# Editing a minibinder against ribosomal protein L30e

The target was 50S ribosomal protein L30e from Candidatus Sysuiplasma superficiale.

Target sequence: MSMDIEGAIKLAVADGKVVMGERSVERCLQKKKAKAVVYASNAPAAAHYSRLRSVRTYRYSGGSVELGAACGKPFSVSVVAITDDSSAQLLGE

Starting binder sequence: MKITIKDIVDYAYDNNILPMFDIKTADDDDFDDFLDFVISEIEDDDDEVEAAKEEFKDEFRDYLSQ

Modelled complex:
């Protein structure tokens, strides 16, 4: 990978290309604006995300507390969507 | 207004959204981020999200005064 998942997430957040939260990500997927999905290792819907065929999904090695911190948030976040192809490519294919 | 502080707290607990700050001592930016995140999960209409945030400014003062 060109950089780790956490680094790619931080850059995407700084560029305003991240949608956070289970319902927000689902809406983003329904509108077909999600280019990649990253879910926390303890995400309740991890099995759902791992089966998605319309978008690349990535399992973050940390839990929701760590993913929230990677997003610069003072609360846990179980899943994020990256909405820009360039930002999504930083996760590696 | 149909979204209450209880709805926000209940949603956060039910969905394992754990704040890393004490609500009574949180700075306004952290609390605003938390409210925006949880309300946005509950309500998908941006106008309704903003309306709920404005109403919570008053309920937040009442909540902290307890």
């Amino acid at each position: 990978m060109s950089m780790d998942i956490e680094g790619a997430i931080k850059l995407a957040v700084a560029d305003g290309k991240v949608v956070m939260g289970e319902r927000s990500v689902e809406r983003c997927l329904q509108k077909k604006k999600a280019k990649a999905v990253v879910y926390a290792s303890n995400a309740p819907a991890a099995a759902h995300y791992s089966r998605l065929r319309s978008v690349r999904t990535y399992r973050y090695s940390g839990g929701s507390v760590e993913l929230g911190a990677a997003c610069g948030k003072p609360f846990s976040v179980s899943v994020v969507a990256i909405t820009d192809d360039s930002s999504a490519q930083l996760l590696g294919e | 207004m149909k979204i209450t502080i209880k709805d926000i707290v209940d949603y956060a607990y039910d969905n394992n959204i754990l704040p890393m700050f004490d609500i009574k001592t949180a700075d306004d930016d952290d609390f605003d981020d938390f409210l925006d995140f949880v309300i946005s999960e509950i309500e998908d209409d941006d106008d309704e999200v903003e309306a709920a945030k404005e109403e919570f400014k008053d309920e937040f003062r009442d909540y902290l005064s307890q």

All structures and binding outcomes here were computed predictions, not measurements.

## Trial 1: phenylalanine 37 to lysine

Phe37, on the binder's second helix, lay against the target's Met20, Gly21, Phe75 and Val77. With lysine in its place, predicted binding was weaker than for the starting design, and the edit was dropped.

The lysine still touched target Phe75 and hydrogen-bonded to the backbone of target Met20, but the other packing was gone. A flexible, charged chain probably made a poor substitute for a ring on this nonpolar patch.

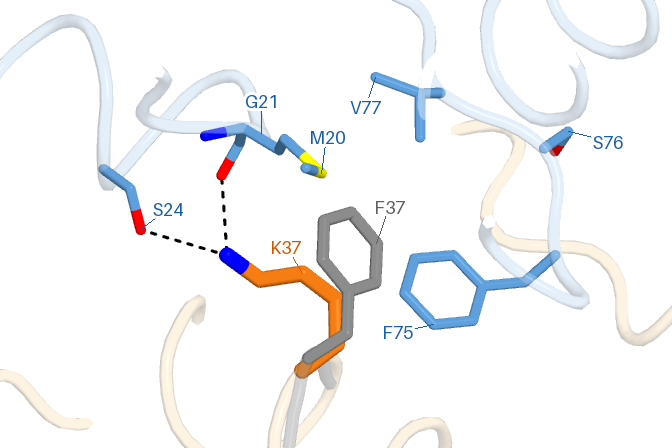
Phenylalanine 37 to lysine, with the old side chain in gray, the new one in orange, and target residues including Met20, Phe75 and Val77 in blue. Each close-up shows one of several predicted models, with close polar atoms joined by dashes; the text follows the consensus of the predictions, so the two can differ.

## Trial 2: leucine 18 to phenylalanine, glutamate 41 to tyrosine, isoleucine 42 to valine

Leu18, in the loop after the binder's first helix, made backbone hydrogen bonds with target Ser76. On the second helix, Glu41 hydrogen-bonded to the backbone of target Glu22, Arg23 and Ser24 and to the Ser24 side chain, while Ile42 only grazed Arg23. Together, the edits seemed to hurt predicted binding, and none was kept.

The variant could not be placed reliably on the target. I suspected the tyrosine, which could hardly reproduce the glutamate's hydrogen bonds, but no edit was tested alone.

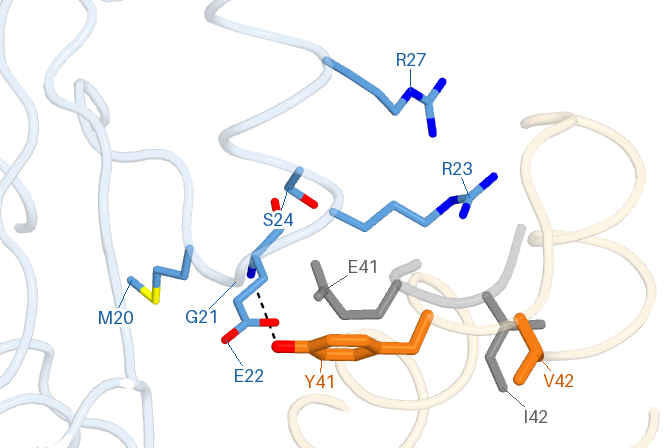
Glutamate 41 to tyrosine and isoleucine 42 to valine, with target Glu22, Arg23, Ser24 and Arg27.

## Trial 3: proline 19 to glutamate, phenylalanine 34 to leucine, phenylalanine 60 to leucine

The binder's loop residue Pro19 brushed target Pro74 and Phe75. Its second-helix Phe34 rested on Phe75, and its third-helix Phe60 had no consistent target contact. Against the starting design, this variant won on predicted affinity and became the best design so far, carrying all three edits forward.

Glu19 now lay against target Val65, Leu34 still met Phe75, and Leu60 stayed out of the interface. The loop's hydrogen bonding to target Ser76 shifted from binder Asn16 and Leu18 to the backbone of Ile17. Removing the proline may have let the loop settle differently, though the gain could not be assigned to any one edit.

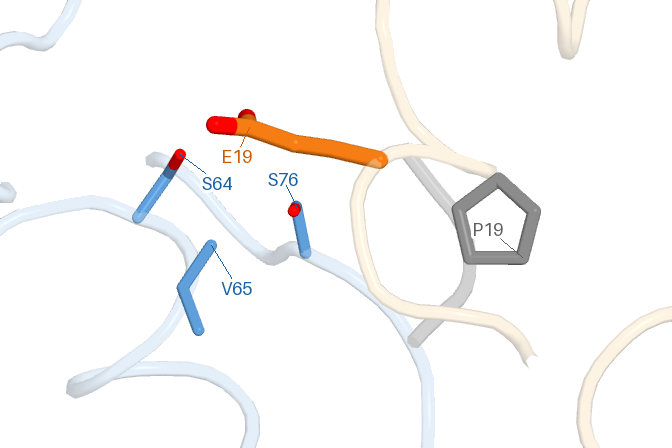
Proline 19 to glutamate near target Ser64, Val65 and Ser76, with the old binder laid onto the new pose.

## Trial 4: isoleucine 17 to threonine

Binder Ile17 leaned on target Phe75 while pairing its backbone with that of Ser76. I'd call threonine a loser for predicted binding against the best design so far, and isoleucine stayed.

Thr17 kept both interactions. Elsewhere, binder Asn16 regained its hydrogen bond to target Ser76, and binder Phe37 lost touch with target Val77. The likeliest cost was putting a polar hydroxyl beside the Phe75 ring.

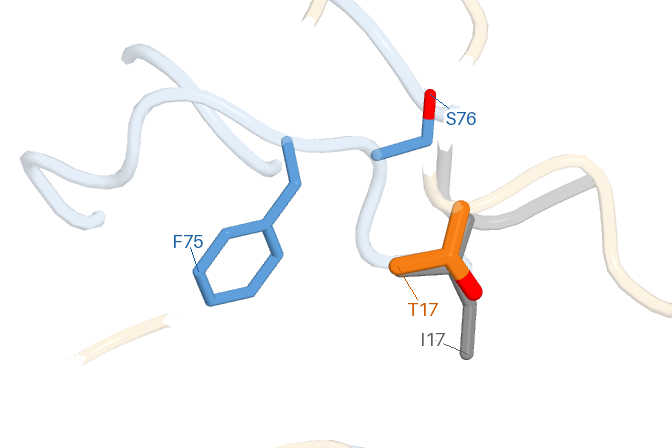
Isoleucine 17 to threonine, with target Phe75 and Ser76.

## Trial 5: phenylalanine 21 to leucine

Phe21, farther along the binder's loop, sat against target Pro74. The verdict on leucine was that it destabilized the modelled complex, so it was discarded.

Leucine still reached Pro74, while binder Phe37 again came away from target Val77. Aromatic rings stack well on proline, which may have been the advantage of phenylalanine.

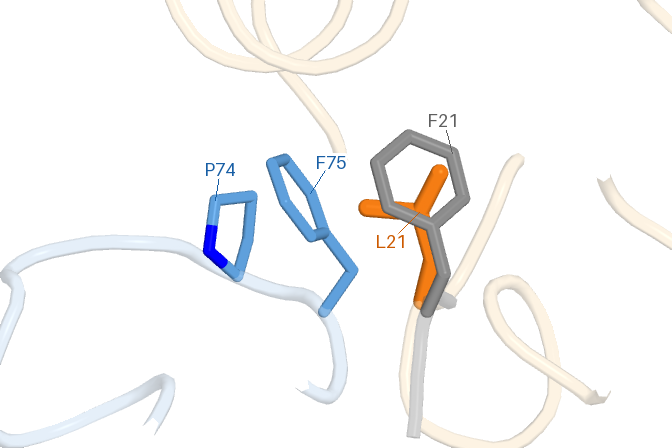
Phenylalanine 21 to leucine, with target Pro74 and Phe75.

## Trial 6: phenylalanine 37 to serine

Binder Phe37 still covered target Met20, Gly21, Phe75 and Val77. Compared with the best design so far, the serine variant was predicted to bind far more weakly, and it was rejected.

No dependable pose emerged. A small, polar serine presumably left most of that patch uncovered.

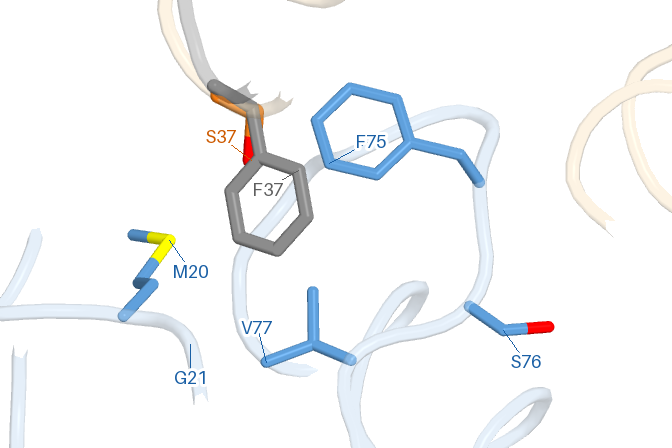
Phenylalanine 37 to serine near target Met20, Gly21, Phe75 and Val77, with the variant laid onto the earlier design's pose.

## Trial 7: glutamate 19 to glutamine

Glu19, in the binder's loop, rested on target Val65. Swapping its carboxylate for an amide seemed neutral for predicted binding, so glutamate remained.

Glutamine made the same contact. That suggested the packing came from the methylene groups the two residues share, with the charge adding little.

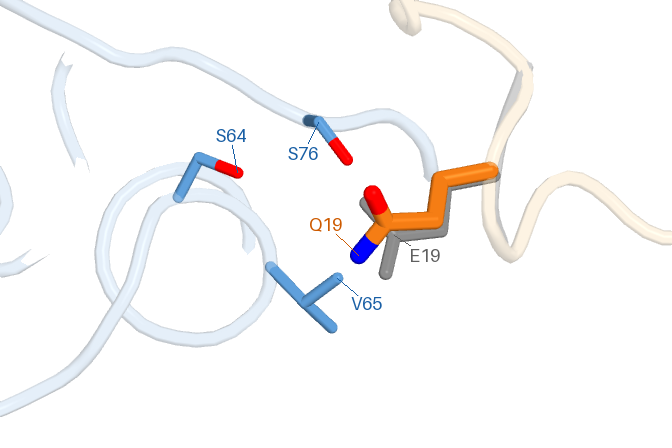
Glutamate 19 to glutamine, with target Ser64, Val65 and Ser76.

## Trial 8: methionine 20 to phenylalanine

The binder's own Met20 reached from the loop to target Val65, Pro74 and Phe75. Against the best design so far, the phenylalanine variant tied on predicted affinity and was not adopted.

The ring kept only the Val65 contact, but binder Phe21 and Asp33 both gained packing against target Phe75. The losses and gains may have roughly cancelled.

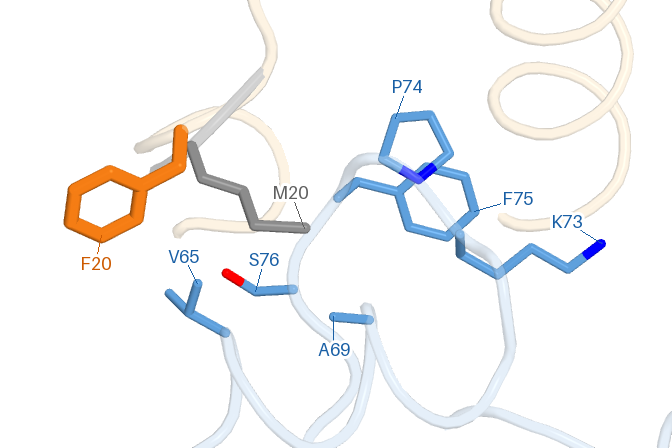
Binder methionine 20 to phenylalanine, with target Val65, Pro74 and Phe75.

## Trial 9: aspartate 44 to glutamate

Asp44, in the loop after the binder's second helix, lay against target Arg27 and formed salt bridges with Arg27 and Lys31. I'd call the longer acid neutral for predicted binding, and aspartate was retained.

Glu44 still touched Arg27 but lost the salt bridges. They were apparently worth little, as is often true of ion pairs exposed to water.

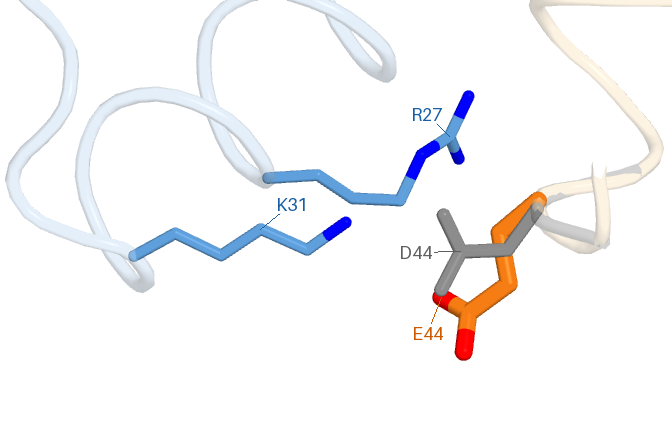
Aspartate 44 to glutamate, with target Arg27 and Lys31.

## Trial 10: methionine 20 to alanine

This edit cut binder Met20, which touched target Val65, Pro74 and Phe75, back to a methyl group. The change stabilized the modelled complex, and the variant became the best design so far.

Ala20 touched only Val65, so the contacts alone did not explain the gain. Perhaps a small side chain let the loop sit more comfortably than either methionine or phenylalanine did.

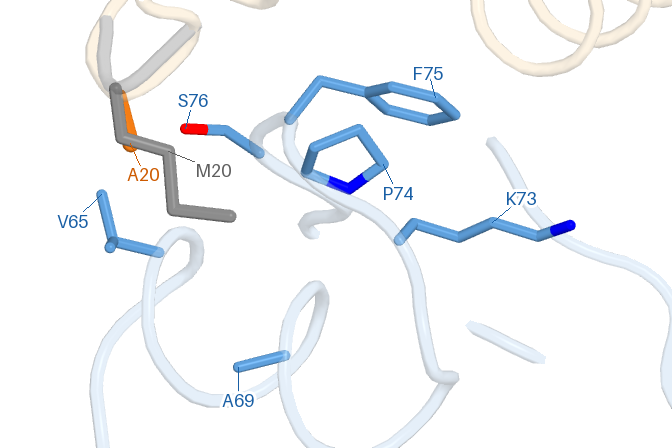
Binder methionine 20 to alanine, with target Val65, Pro74 and Phe75.

## Trial 11: glutamate 41 to glutamine

Binder Glu41 nestled against target Gly21 and Arg23. It hydrogen-bonded to the backbone of Glu22 through Ser24, to the Ser24 side chain and, through its own backbone, to Arg27. With glutamine, predicted binding was about equivalent to that of the best design so far, and glutamate stayed.

Gln41 preserved those hydrogen bonds and added another to the backbone of target Met20. Its packing on Arg23 was lost, as was that of binder Asp33 on target Lys73. The start of this target helix seemed to need a hydrogen-bond acceptor more than a charge.

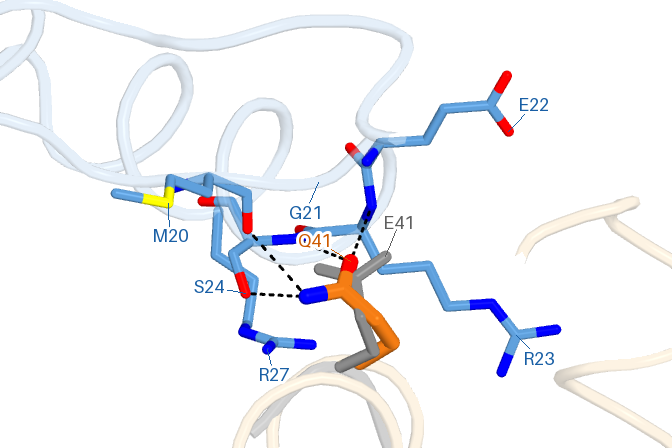
Glutamate 41 to glutamine, with target Met20 through Ser24 and Arg27.

## Trial 12: asparagine 15 to arginine

Asn15, at the end of the binder's first helix, made only glancing contact with target Glu22. Arginine seemed to help predicted binding, and it joined the best design so far.

Arg15 formed a salt bridge with Glu22, although binder Asp33 stopped packing against target Lys73. Arginine probably supplied both the reach and the positive charge to engage that carboxylate.

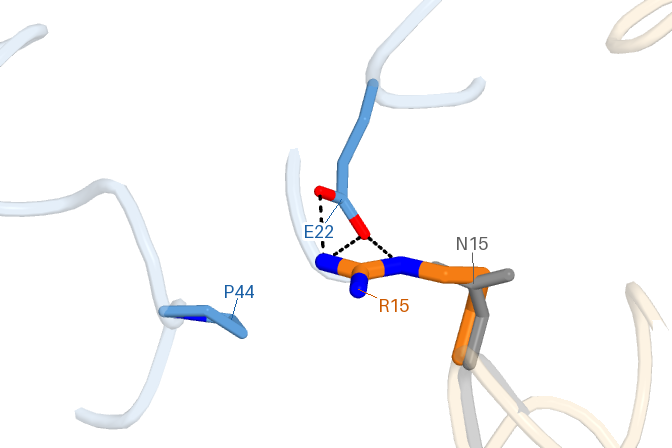
Asparagine 15 to arginine, with target Glu22 and Pro44.

## Trial 13: leucine 34 to glutamate

Leu34, on the binder's second helix, rested on target Phe75. Against the best design so far, the glutamate variant lost heavily on predicted affinity and was dropped.

Its pose was too uncertain to read contacts from. Both phenylalanine and leucine had offered Phe75 a nonpolar surface, and burying a carboxylate there would probably have been costly.

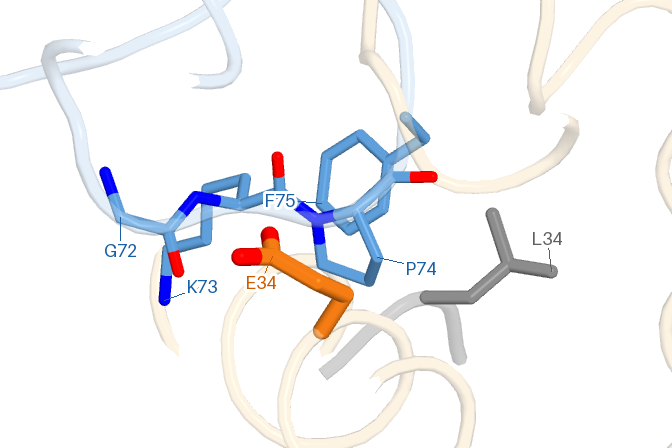
Leucine 34 to glutamate near target Lys73, Pro74 and Phe75, with the variant laid onto the earlier design's pose.

## Trial 14: glutamate 41 to glutamine, with Arg15 present

Binder Glu41 still held its hydrogen bonds to target Glu22 through Ser24 and to Arg27, now with binder Arg15 also engaging Glu22. I'd call glutamine neutral for predicted binding here too, and it was not carried forward.

The amide again kept the network, added a bond to the target's Met20 backbone and gave up packing on Arg23. This strengthened the inference that the charge was dispensable.

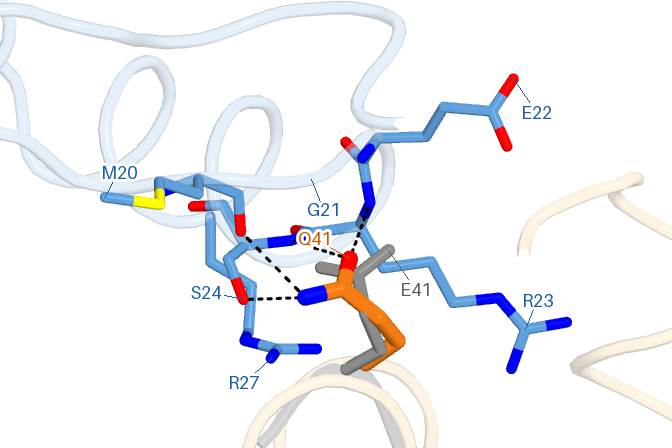
Glutamate 41 to glutamine, with target Met20, Glu22, Arg23, Ser24 and Arg27.

## Trial 15: phenylalanine 37 to valine

This edit put a smaller nonpolar side chain where binder Phe37 spanned target Met20, Gly21, Phe75 and Val77. The verdict was strongly destabilizing for predicted binding, so phenylalanine stayed.

Valine reached only Phe75. Binder Glu41 lost its backbone hydrogen bond to target Arg27, and new packing of binder Asp33 on target Lys73 and Phe75 did not compensate. Taken with lysine and serine, this suggested that the site needed size as well as nonpolar character.

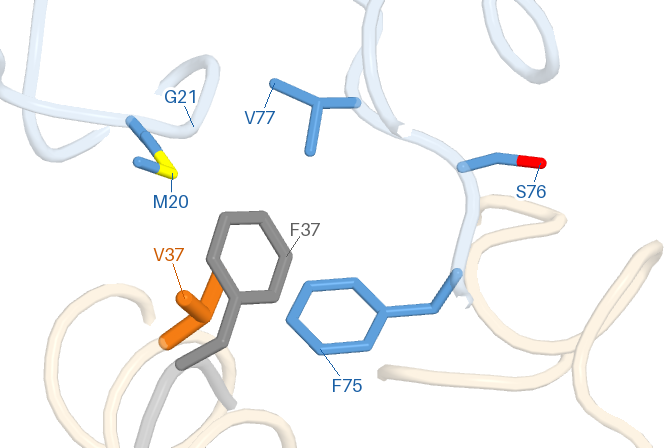
Phenylalanine 37 to valine, with target Met20, Gly21, Phe75 and Val77.

## Trial 16: isoleucine 17 to valine

Ile17, in the binder's loop, still touched target Phe75 and paired with the Ser76 backbone. The valine variant roughly matched the best design so far in predicted binding, and isoleucine was retained.

Val17 kept both interactions, while binder Phe37 lost contact with target Val77. That contact had also gone with threonine, so its loss was unlikely to explain the earlier result. Since valine and threonine are similar in shape, polarity was the better explanation.

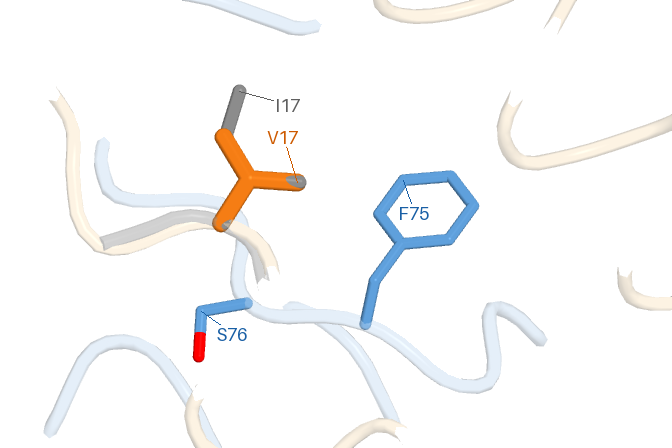
Isoleucine 17 to valine, with target Phe75 and Ser76.

## The final design and what the target wants

The best design overall came from trial 12. It carried asparagine 15 to arginine, proline 19 to glutamate, methionine 20 to alanine, phenylalanine 34 to leucine and phenylalanine 60 to leucine. Its predicted binding was far better than that of the starting design, and its interface was modelled with confidence.

Final binder sequence: MKITIKDIVDYAYDRNILEAFDIKTADDDDFDDLLDFVISEIEDDDDEVEAAKEEFKDELRDYLSQ

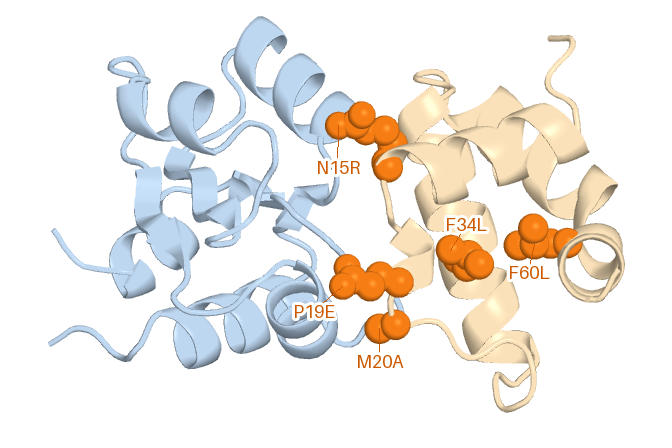
The whole final complex, with the target in pale blue, the binder in pale orange and the side chains that differ from the start as orange spheres.

The predictions favored nonpolar packing around target Phe75. On the binder, that meant a large ring at position 37, reaching across to target Met20 and Gly21, a hydrophobic residue such as leucine at 34, and isoleucine or valine at 17, backbone-paired with target Ser76. In the binder's loop, they preferred phenylalanine to leucine at 21, against target Pro74, and alanine to the bulkier residues tried at 20, against target Val65.

Among polar contacts, they favored arginine at binder position 15 for target Glu22, and glutamate or glutamine at 41 for the target backbone from Glu22 to Ser24. Binder positions 19 and 44 tolerated conservative swaps. The edits to avoid, by these predictions, were above all shrinking binder Phe37 or putting an acid at 34, followed by lysine at 37, a polar residue at 17 or loss of the ring at 21.